Biochemist: What is the target, and where does the antibody sit?

Structural biologist: It is the large ribosomal subunit protein uL18 from Candidatus Saccharibacteria. The site is mostly helical, with adjoining loops. Every structure and binding effect we discuss is computed, not measured.

Biochemist: The target sequence is: MNSLKKKIHNSNLRKNRVRAKISGTPERPRLSARISNLHVSAQIIDDTTHQTIASVTTVGQKTAKGNLTEKATWVGNEIAKKAKANKVKQVAFDRGDKKYHGRIKALADAARAGGLEF

The starting antibody Fv is: VH: EVQLVQSGAEVKKPGESLKISCKGSGYLSIELIIAWVRQMPGKGLEWMGMILVYFGTPRYSPSFQGQVTISADKSITTAYLQWSSLKASDTAMYYCARDDISKLIPFDYWGQGTLVTVSS VL: DIVMTQTPLSSPVTLGQPASISCRSSQSLLDIFMVNRLSWLQQRPGQPPRLLIYRASNRASGVPDRFSGSGAGTDFTLKISRVEAEDVGVYYCMQLRSAPYTFGGGTKVEIK

The two are predicted to dock like this:
Amino acid sequence: MNSLKKKIHNSNLRKNRVRAKISGTPERPRLSARISNLHVSAQIIDDTTHQTIASVTTVGQKTAKGNLTEKATWVGNEIAKKAKANKVKQVAFDRGDKKYHGRIKALADAARAGGLEF
Amino acid sequence: EVQLVQSGAEVKKPGESLKISCKGSGYLSIELIIAWVRQMPGKGLEWMGMILVYFGTPRYSPSFQGQVTISADKSITTAYLQWSSLKASDTAMYYCARDDISKLIPFDYWGQGTLVTVSS
Amino acid sequence: DIVMTQTPLSSPVTLGQPASISCRSSQSLLDIFMVNRLSWLQQRPGQPPRLLIYRASNRASGVPDRFSGSGAGTDFTLKISRVEAEDVGVYYCMQLRSAPYTFGGGTKVEIK
């Protein structure tokens, strides 16, 4: 969590900060990302049925090259494309504990550029 | 140094087609986004849409969806804005702007603008 | 669409005096990463827009420290501590929280 956000927590007061798991629905499924030492992956999941609607990984993908930030950008674009093919426009982005920095930002920004809303 | 160089001013008649360009200097980044912004004479700024240049994936403002085509040629790091049939109301200054995901700073560089005049 | 309301529309200022520009959004610009997705742009006469401030309060490279941004959520302010002749132009706030990205109506700063 960053120090720049002192004034913004009006309606989401600390007493409501139980670490609730982001839950996806058919109308707004969950976009989950994983970043390992070498690879990036993402999934769009309907948590009501526990079904994966779309999935992208850099494992085995020759077109997903470069550092992890570049791989995250590739994943963001590809997951947005698959979301569109599955008629998914809105998602609940599950960033987990990750802060808005390099790799997660690149994935999120590319997904938004590709048409996802979150 | 990053530069965005746009194609020159255009004078057109209603019904004509037009394609204007925005060329980024040298470097193609997988993370490069180019946006198009309209400024009608004496008016403010309007975001028309953007494109992730490497992938050729456009996203449009609803106000411009179906009215223009945004495309890219990644081999020359160039984005395009295109009309199939111009209207007099398309008379405006058109800017391109860059968002480089890796820099975390949106719209940090702007092209010089392309003046499009559509008159009968 | 997120509506951006900018005030004042015109800000005539005596050289060396401060100027303050307000921008209000119809929805919070705070995203899921706790980042306020608000930028300030300057457009000098006859020139393209130039980025001044991003993420509400961060100065872009090469922007003098007399420019500062503040605010969060729905209320944002751009301040010029001491207006110089080169600061004449139109200033826009721009939200990047949700597409379509939208601008305020602009504030014309001029020397009186």

We number each chain sequentially. Antibody residues are marked heavy or light; all others are the target's. Heavy Phe55 rests against Trp74 and Asn77, while light Val35 has no stable partner. If I introduce heavy Phe55→Thr/light Val35→Trp, does binding go down?

Structural biologist: Yes, predicted binding drops. No reliable pose emerges, and this step cannot separate the two substitutions. The starting design remains the incumbent, our best so far.

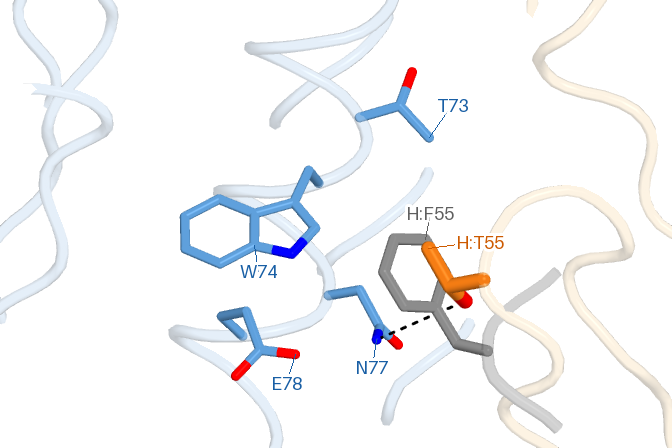
Heavy Phe55→Thr near Trp74 and Asn77, with the old side chain gray, the new one orange and target residues blue. These views use one predicted model apiece and draw its polar contacts as dashes; the text counts only contacts that most of the models share.

Biochemist: Choose a label for light Val35→Glu, at that unengaged CDR-L1 position: beneficial, detrimental or neutral.

Structural biologist: Beneficial, by prediction. The glutamate just grazes Lys105, and light Ile32 gains contact with Phe118. An acid near the lysine probably offers attraction that valine cannot. This becomes the incumbent.

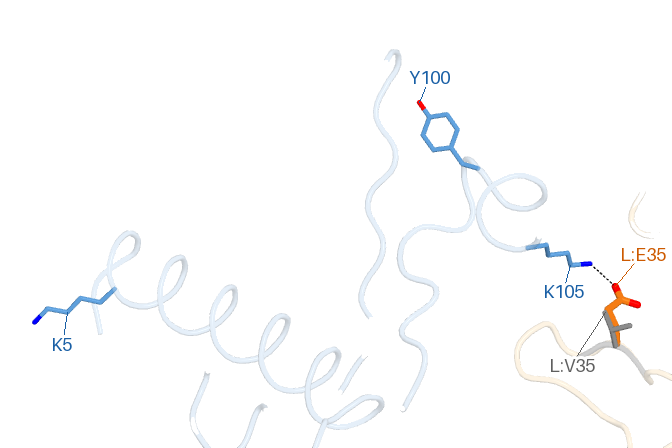
Light Val35→Glu with target Tyr100 and Lys105.

Biochemist: Heavy Arg59, in CDR-H2, hydrogen-bonds to the Arg112 backbone and lies against Ala113 and Gly115. How would heavy Arg59→Glu change the interaction?

Structural biologist: It is expected to weaken it greatly, so the incumbent stays. The variant's placement is uncertain, but nearby Glu117 may repel the new negative charge.

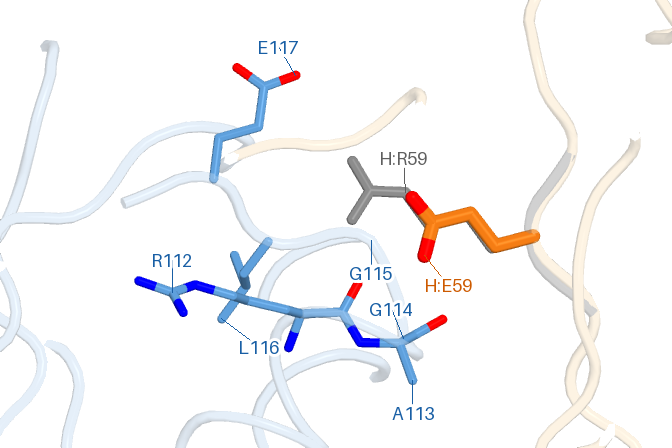
Heavy Arg59→Glu, overlaid on the earlier pose, with Arg112, Ala113 and Glu117.

Biochemist: Heavy Ile30 in CDR-H1 touches Glu70 and Trp74, and heavy Met50 in CDR-H2 touches Ala113. Does heavy Ile30→Tyr/heavy Met50→Glu improve or worsen binding?

Structural biologist: It sharply worsens predicted binding and is dropped. There is no dependable structure to inspect. Tyrosine might crowd Trp74, or glutamate might bury a charge against Ala113, but neither is isolated.

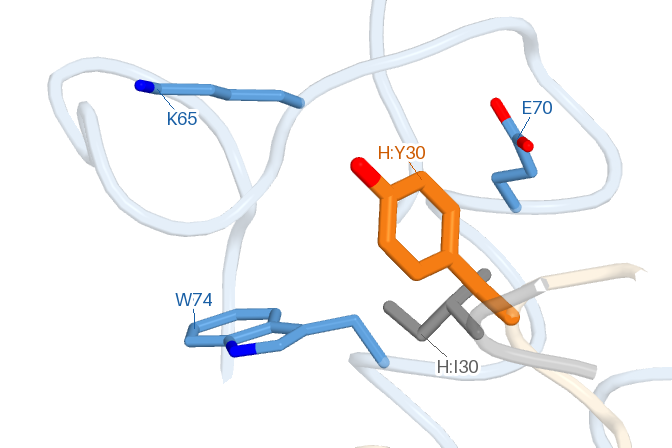
Heavy Ile30→Tyr, overlaid on the earlier pose, with Glu70 and Trp74.

Biochemist: Light Phe33, in CDR-L1, nestles among Arg95, Ile104, Lys105 and Ala108. Claim: light Phe33→Gln binds better than the incumbent. Agree or disagree?

Structural biologist: Disagree; it is predicted to bind far worse, with no settled pose. Polar glutamine probably cannot replace a broad ring against these nonpolar side chains and the hydrocarbon stems of the basic ones. Phenylalanine stays.

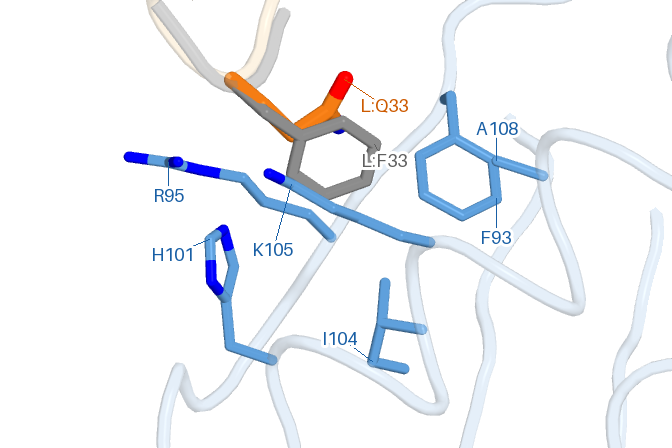
Light Phe33→Gln, overlaid on the earlier pose, with Arg95, Ile104, Lys105 and Ala108.

Biochemist: Back to the CDR-H2 ring against Trp74 and Asn77. If I introduce heavy Phe55→Thr alone, does binding go down?

Structural biologist: Yes, computed binding falls steeply, so we keep the ring. The new contacts are unresolved, but threonine is likely too small to cover the tryptophan.

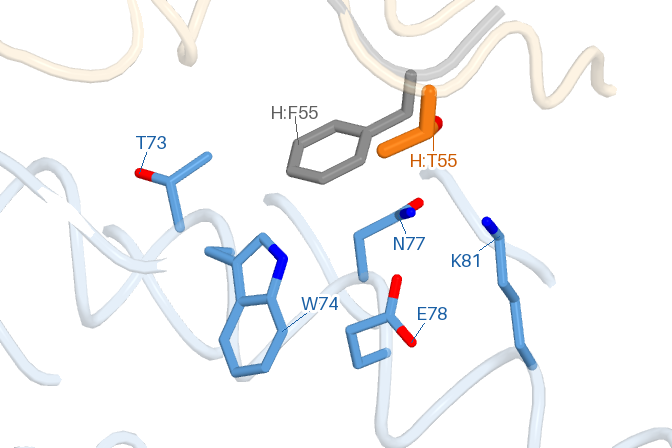
Heavy Phe55→Thr with Trp74, Asn77 and Lys81.

Biochemist: Heavy Arg59 still meets Arg112, Ala113 and Gly115, while heavy Ile101 in CDR-H3 leans on Ala106, Asp109 and Ala110. Is heavy Arg59→Lys/heavy Ile101→Asp beneficial, detrimental or neutral?

Structural biologist: Strongly detrimental in the prediction, so neither is kept. Aspartate could lose hydrophobic contact and repel Asp109, but with two substitutions and an uncertain structure, that remains conjecture.

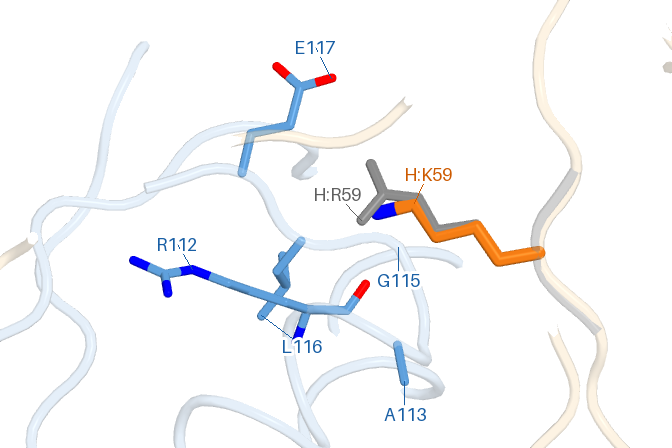
Heavy Arg59→Lys, overlaid on the earlier pose, with Arg112, Ala113 and Gly115.

Biochemist: How would heavy Phe55→Gln, again at the contact with Trp74 and Asn77, change the interaction?

Structural biologist: It would weaken modelled binding severely, and is discarded. No trustworthy pose appears. Glutamine is longer than threonine yet also fails, suggesting that a flat, hydrophobic surface matters here.

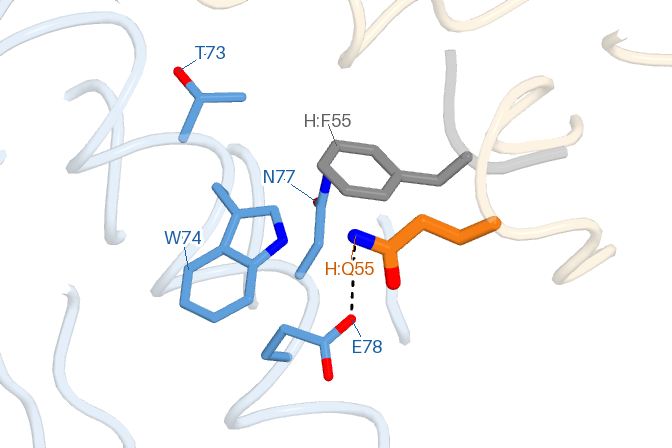
Heavy Phe55→Gln with Thr73, Trp74 and Asn77.

Biochemist: Heavy Glu31 in CDR-H1 sits against Thr73; light Met34 in CDR-L1 has no consistent partner. Does heavy Glu31→Ser/light Met34→Asp improve or worsen binding?

Structural biologist: It improves predicted binding, and both carry forward. Serine only brushes Thr73, aspartate finds no lasting contact in this model, and heavy Leu104 loses touch with Lys105. Those contacts don't explain the gain, and neither substitution can claim it alone.

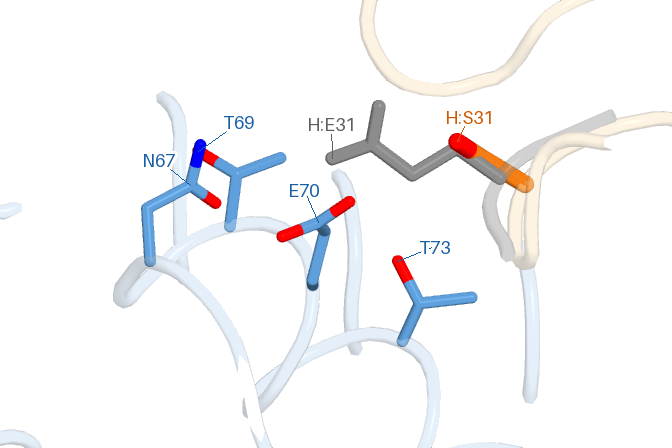
Heavy Glu31→Ser with Glu70 and Thr73.

Biochemist: Light Arg97, in CDR-L3, hydrogen-bonds to the Phe118 backbone and lies near the similarly charged Arg112. Claim: light Arg97→Tyr binds better than the incumbent. Agree or disagree?

Structural biologist: Disagree; predicted binding is about equal, so arginine stays. Tyrosine skims Arg112, and heavy Ile30 picks up Thr73. Relief from repulsion may offset the lost hydrogen bond.

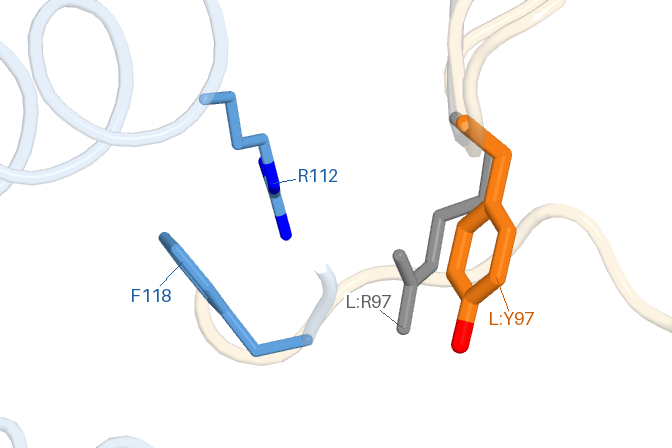
Light Arg97→Tyr with Arg112 and Phe118.

Biochemist: Light Arg37, in CDR-L1, forms a salt bridge with Asp109 and also sits near Arg112. If I introduce light Arg37→Tyr, does binding go down?

Structural biologist: No, computed binding holds roughly steady, and the incumbent stands. Tyrosine hydrogen-bonds to Lys105 and light Asp31 pairs with Arg112, but the Asp109 bridge goes, as does one that light Glu35 makes with Lys105 in the incumbent. Gains and losses seem to cancel.

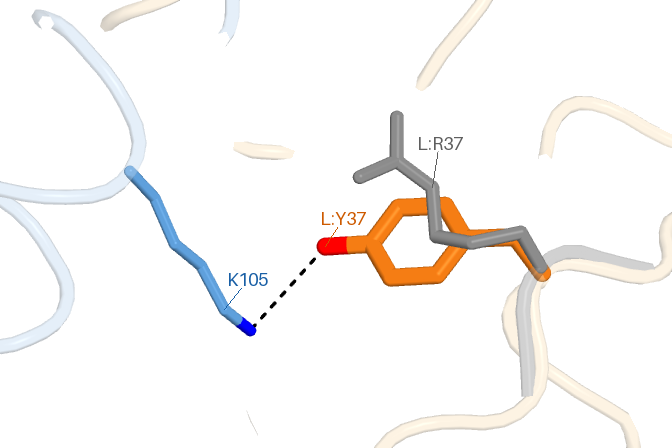
Light Arg37→Tyr with Lys105, the old binder overlaid on the new pose.

Biochemist: Heavy Arg59 now hydrogen-bonds to the backbones of Arg112 and Leu116, touches Ala113 and Gly115, and forms a salt bridge with Glu117. Label heavy Arg59→Ile: beneficial, detrimental or neutral?

Structural biologist: Beneficial for predicted binding, giving a new incumbent. Isoleucine keeps only the Ala113 contact, and heavy Thr57 loses its hydrogen bond to Asn77, so contacts alone don't explain it. Perhaps a compact hydrophobe covers the alanine without the cost of stripping water from a charge.

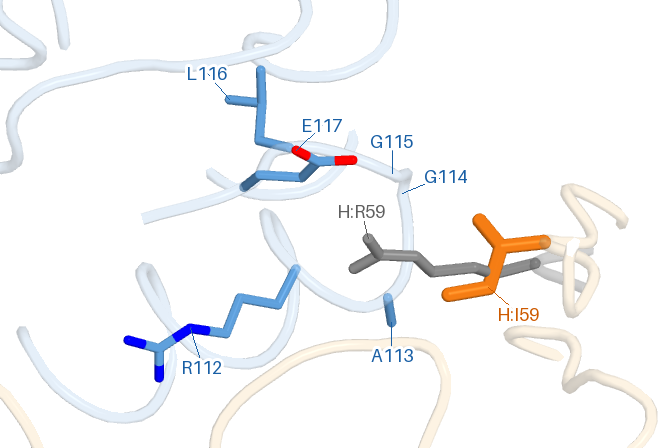
Heavy Arg59→Ile with Arg112, Ala113 and Glu117.

Biochemist: Heavy Phe55 still covers Trp74 and Asn77, and light Glu35 has its salt bridge to Lys105. How would heavy Phe55→Leu/light Glu35→Tyr change the interaction?

Structural biologist: It is predicted to weaken it greatly, so we keep neither. Leucine retains both partners, and tyrosine lies against Lys105. Heavy Thr57 regains Asn77 and heavy Leu104 regains Lys105, but heavy Ile30 leaves Trp74, and light Asp34 loses a salt bridge it has to Arg95 in the incumbent. Lost charge pairing, the missing phenylalanine ring, or both could be responsible.

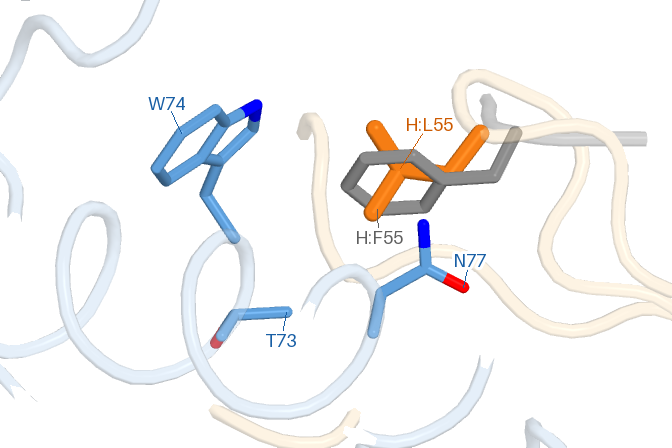
Heavy Phe55→Leu with Thr73, Trp74 and Asn77.

Biochemist: Heavy Ile33, in CDR-H1, rests on Ala113. Does heavy Ile33→Thr improve or worsen binding?

Structural biologist: It makes modelled binding far worse, so isoleucine stays. Threonine has no stable partner, and heavy Ile30 loses Trp74, although heavy Leu104 gains Lys105. The smaller, polar side chain probably leaves a gap in the hydrophobic cover around Ala113.

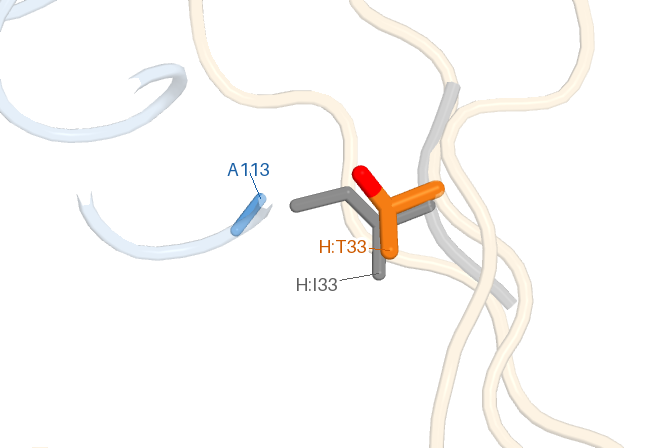
Heavy Ile33→Thr with Ala113.

Biochemist: Which design ranks best overall?

Structural biologist: The one carrying heavy Glu31→Ser/heavy Arg59→Ile/light Met34→Asp/light Val35→Glu. It is predicted to bind far better than the start, with moderate confidence in its interface. Its sequence is: VH: EVQLVQSGAEVKKPGESLKISCKGSGYLSISLIIAWVRQMPGKGLEWMGMILVYFGTPIYSPSFQGQVTISADKSITTAYLQWSSLKASDTAMYYCARDDISKLIPFDYWGQGTLVTVSS VL: DIVMTQTPLSSPVTLGQPASISCRSSQSLLDIFDENRLSWLQQRPGQPPRLLIYRASNRASGVPDRFSGSGAGTDFTLKISRVEAEDVGVYYCMQLRSAPYTFGGGTKVEIK

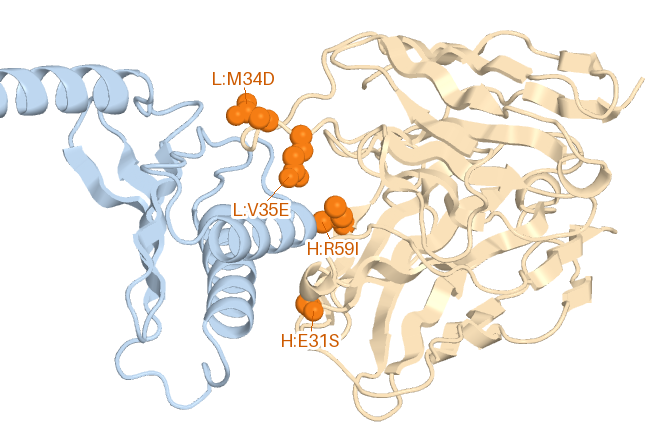
The whole final complex, with the target pale blue, the binder pale orange and side chains that differ from the start as orange spheres.

Biochemist: So what does this target want from a binder?

Structural biologist: The predictions favor hydrophobic cover over its helices. That means aromatic rings at heavy Phe55, against Trp74 and Asn77, and light Phe33, against His101, Ile104, Lys105 and Ala108. On the heavy chain, Ile33, Met50, Leu52 and Ile59 surround target Ala113, while heavy Ile30 meets Trp74 and heavy Ile101 spans Ala106 to Ala110. Light Ile32 reaches the loop residues Phe93 and Phe118.

They also favor acids in CDR-L1 facing basic residues: light Glu35 pairs with Lys105, and light Asp34 with Arg95 and Lys98, though only the glutamate's benefit is isolated. Light Arg37 and light Arg97 each tolerate tyrosine. The predictions argue against smaller polar replacements for either ring or for heavy Ile33, and against an acid at heavy position 59.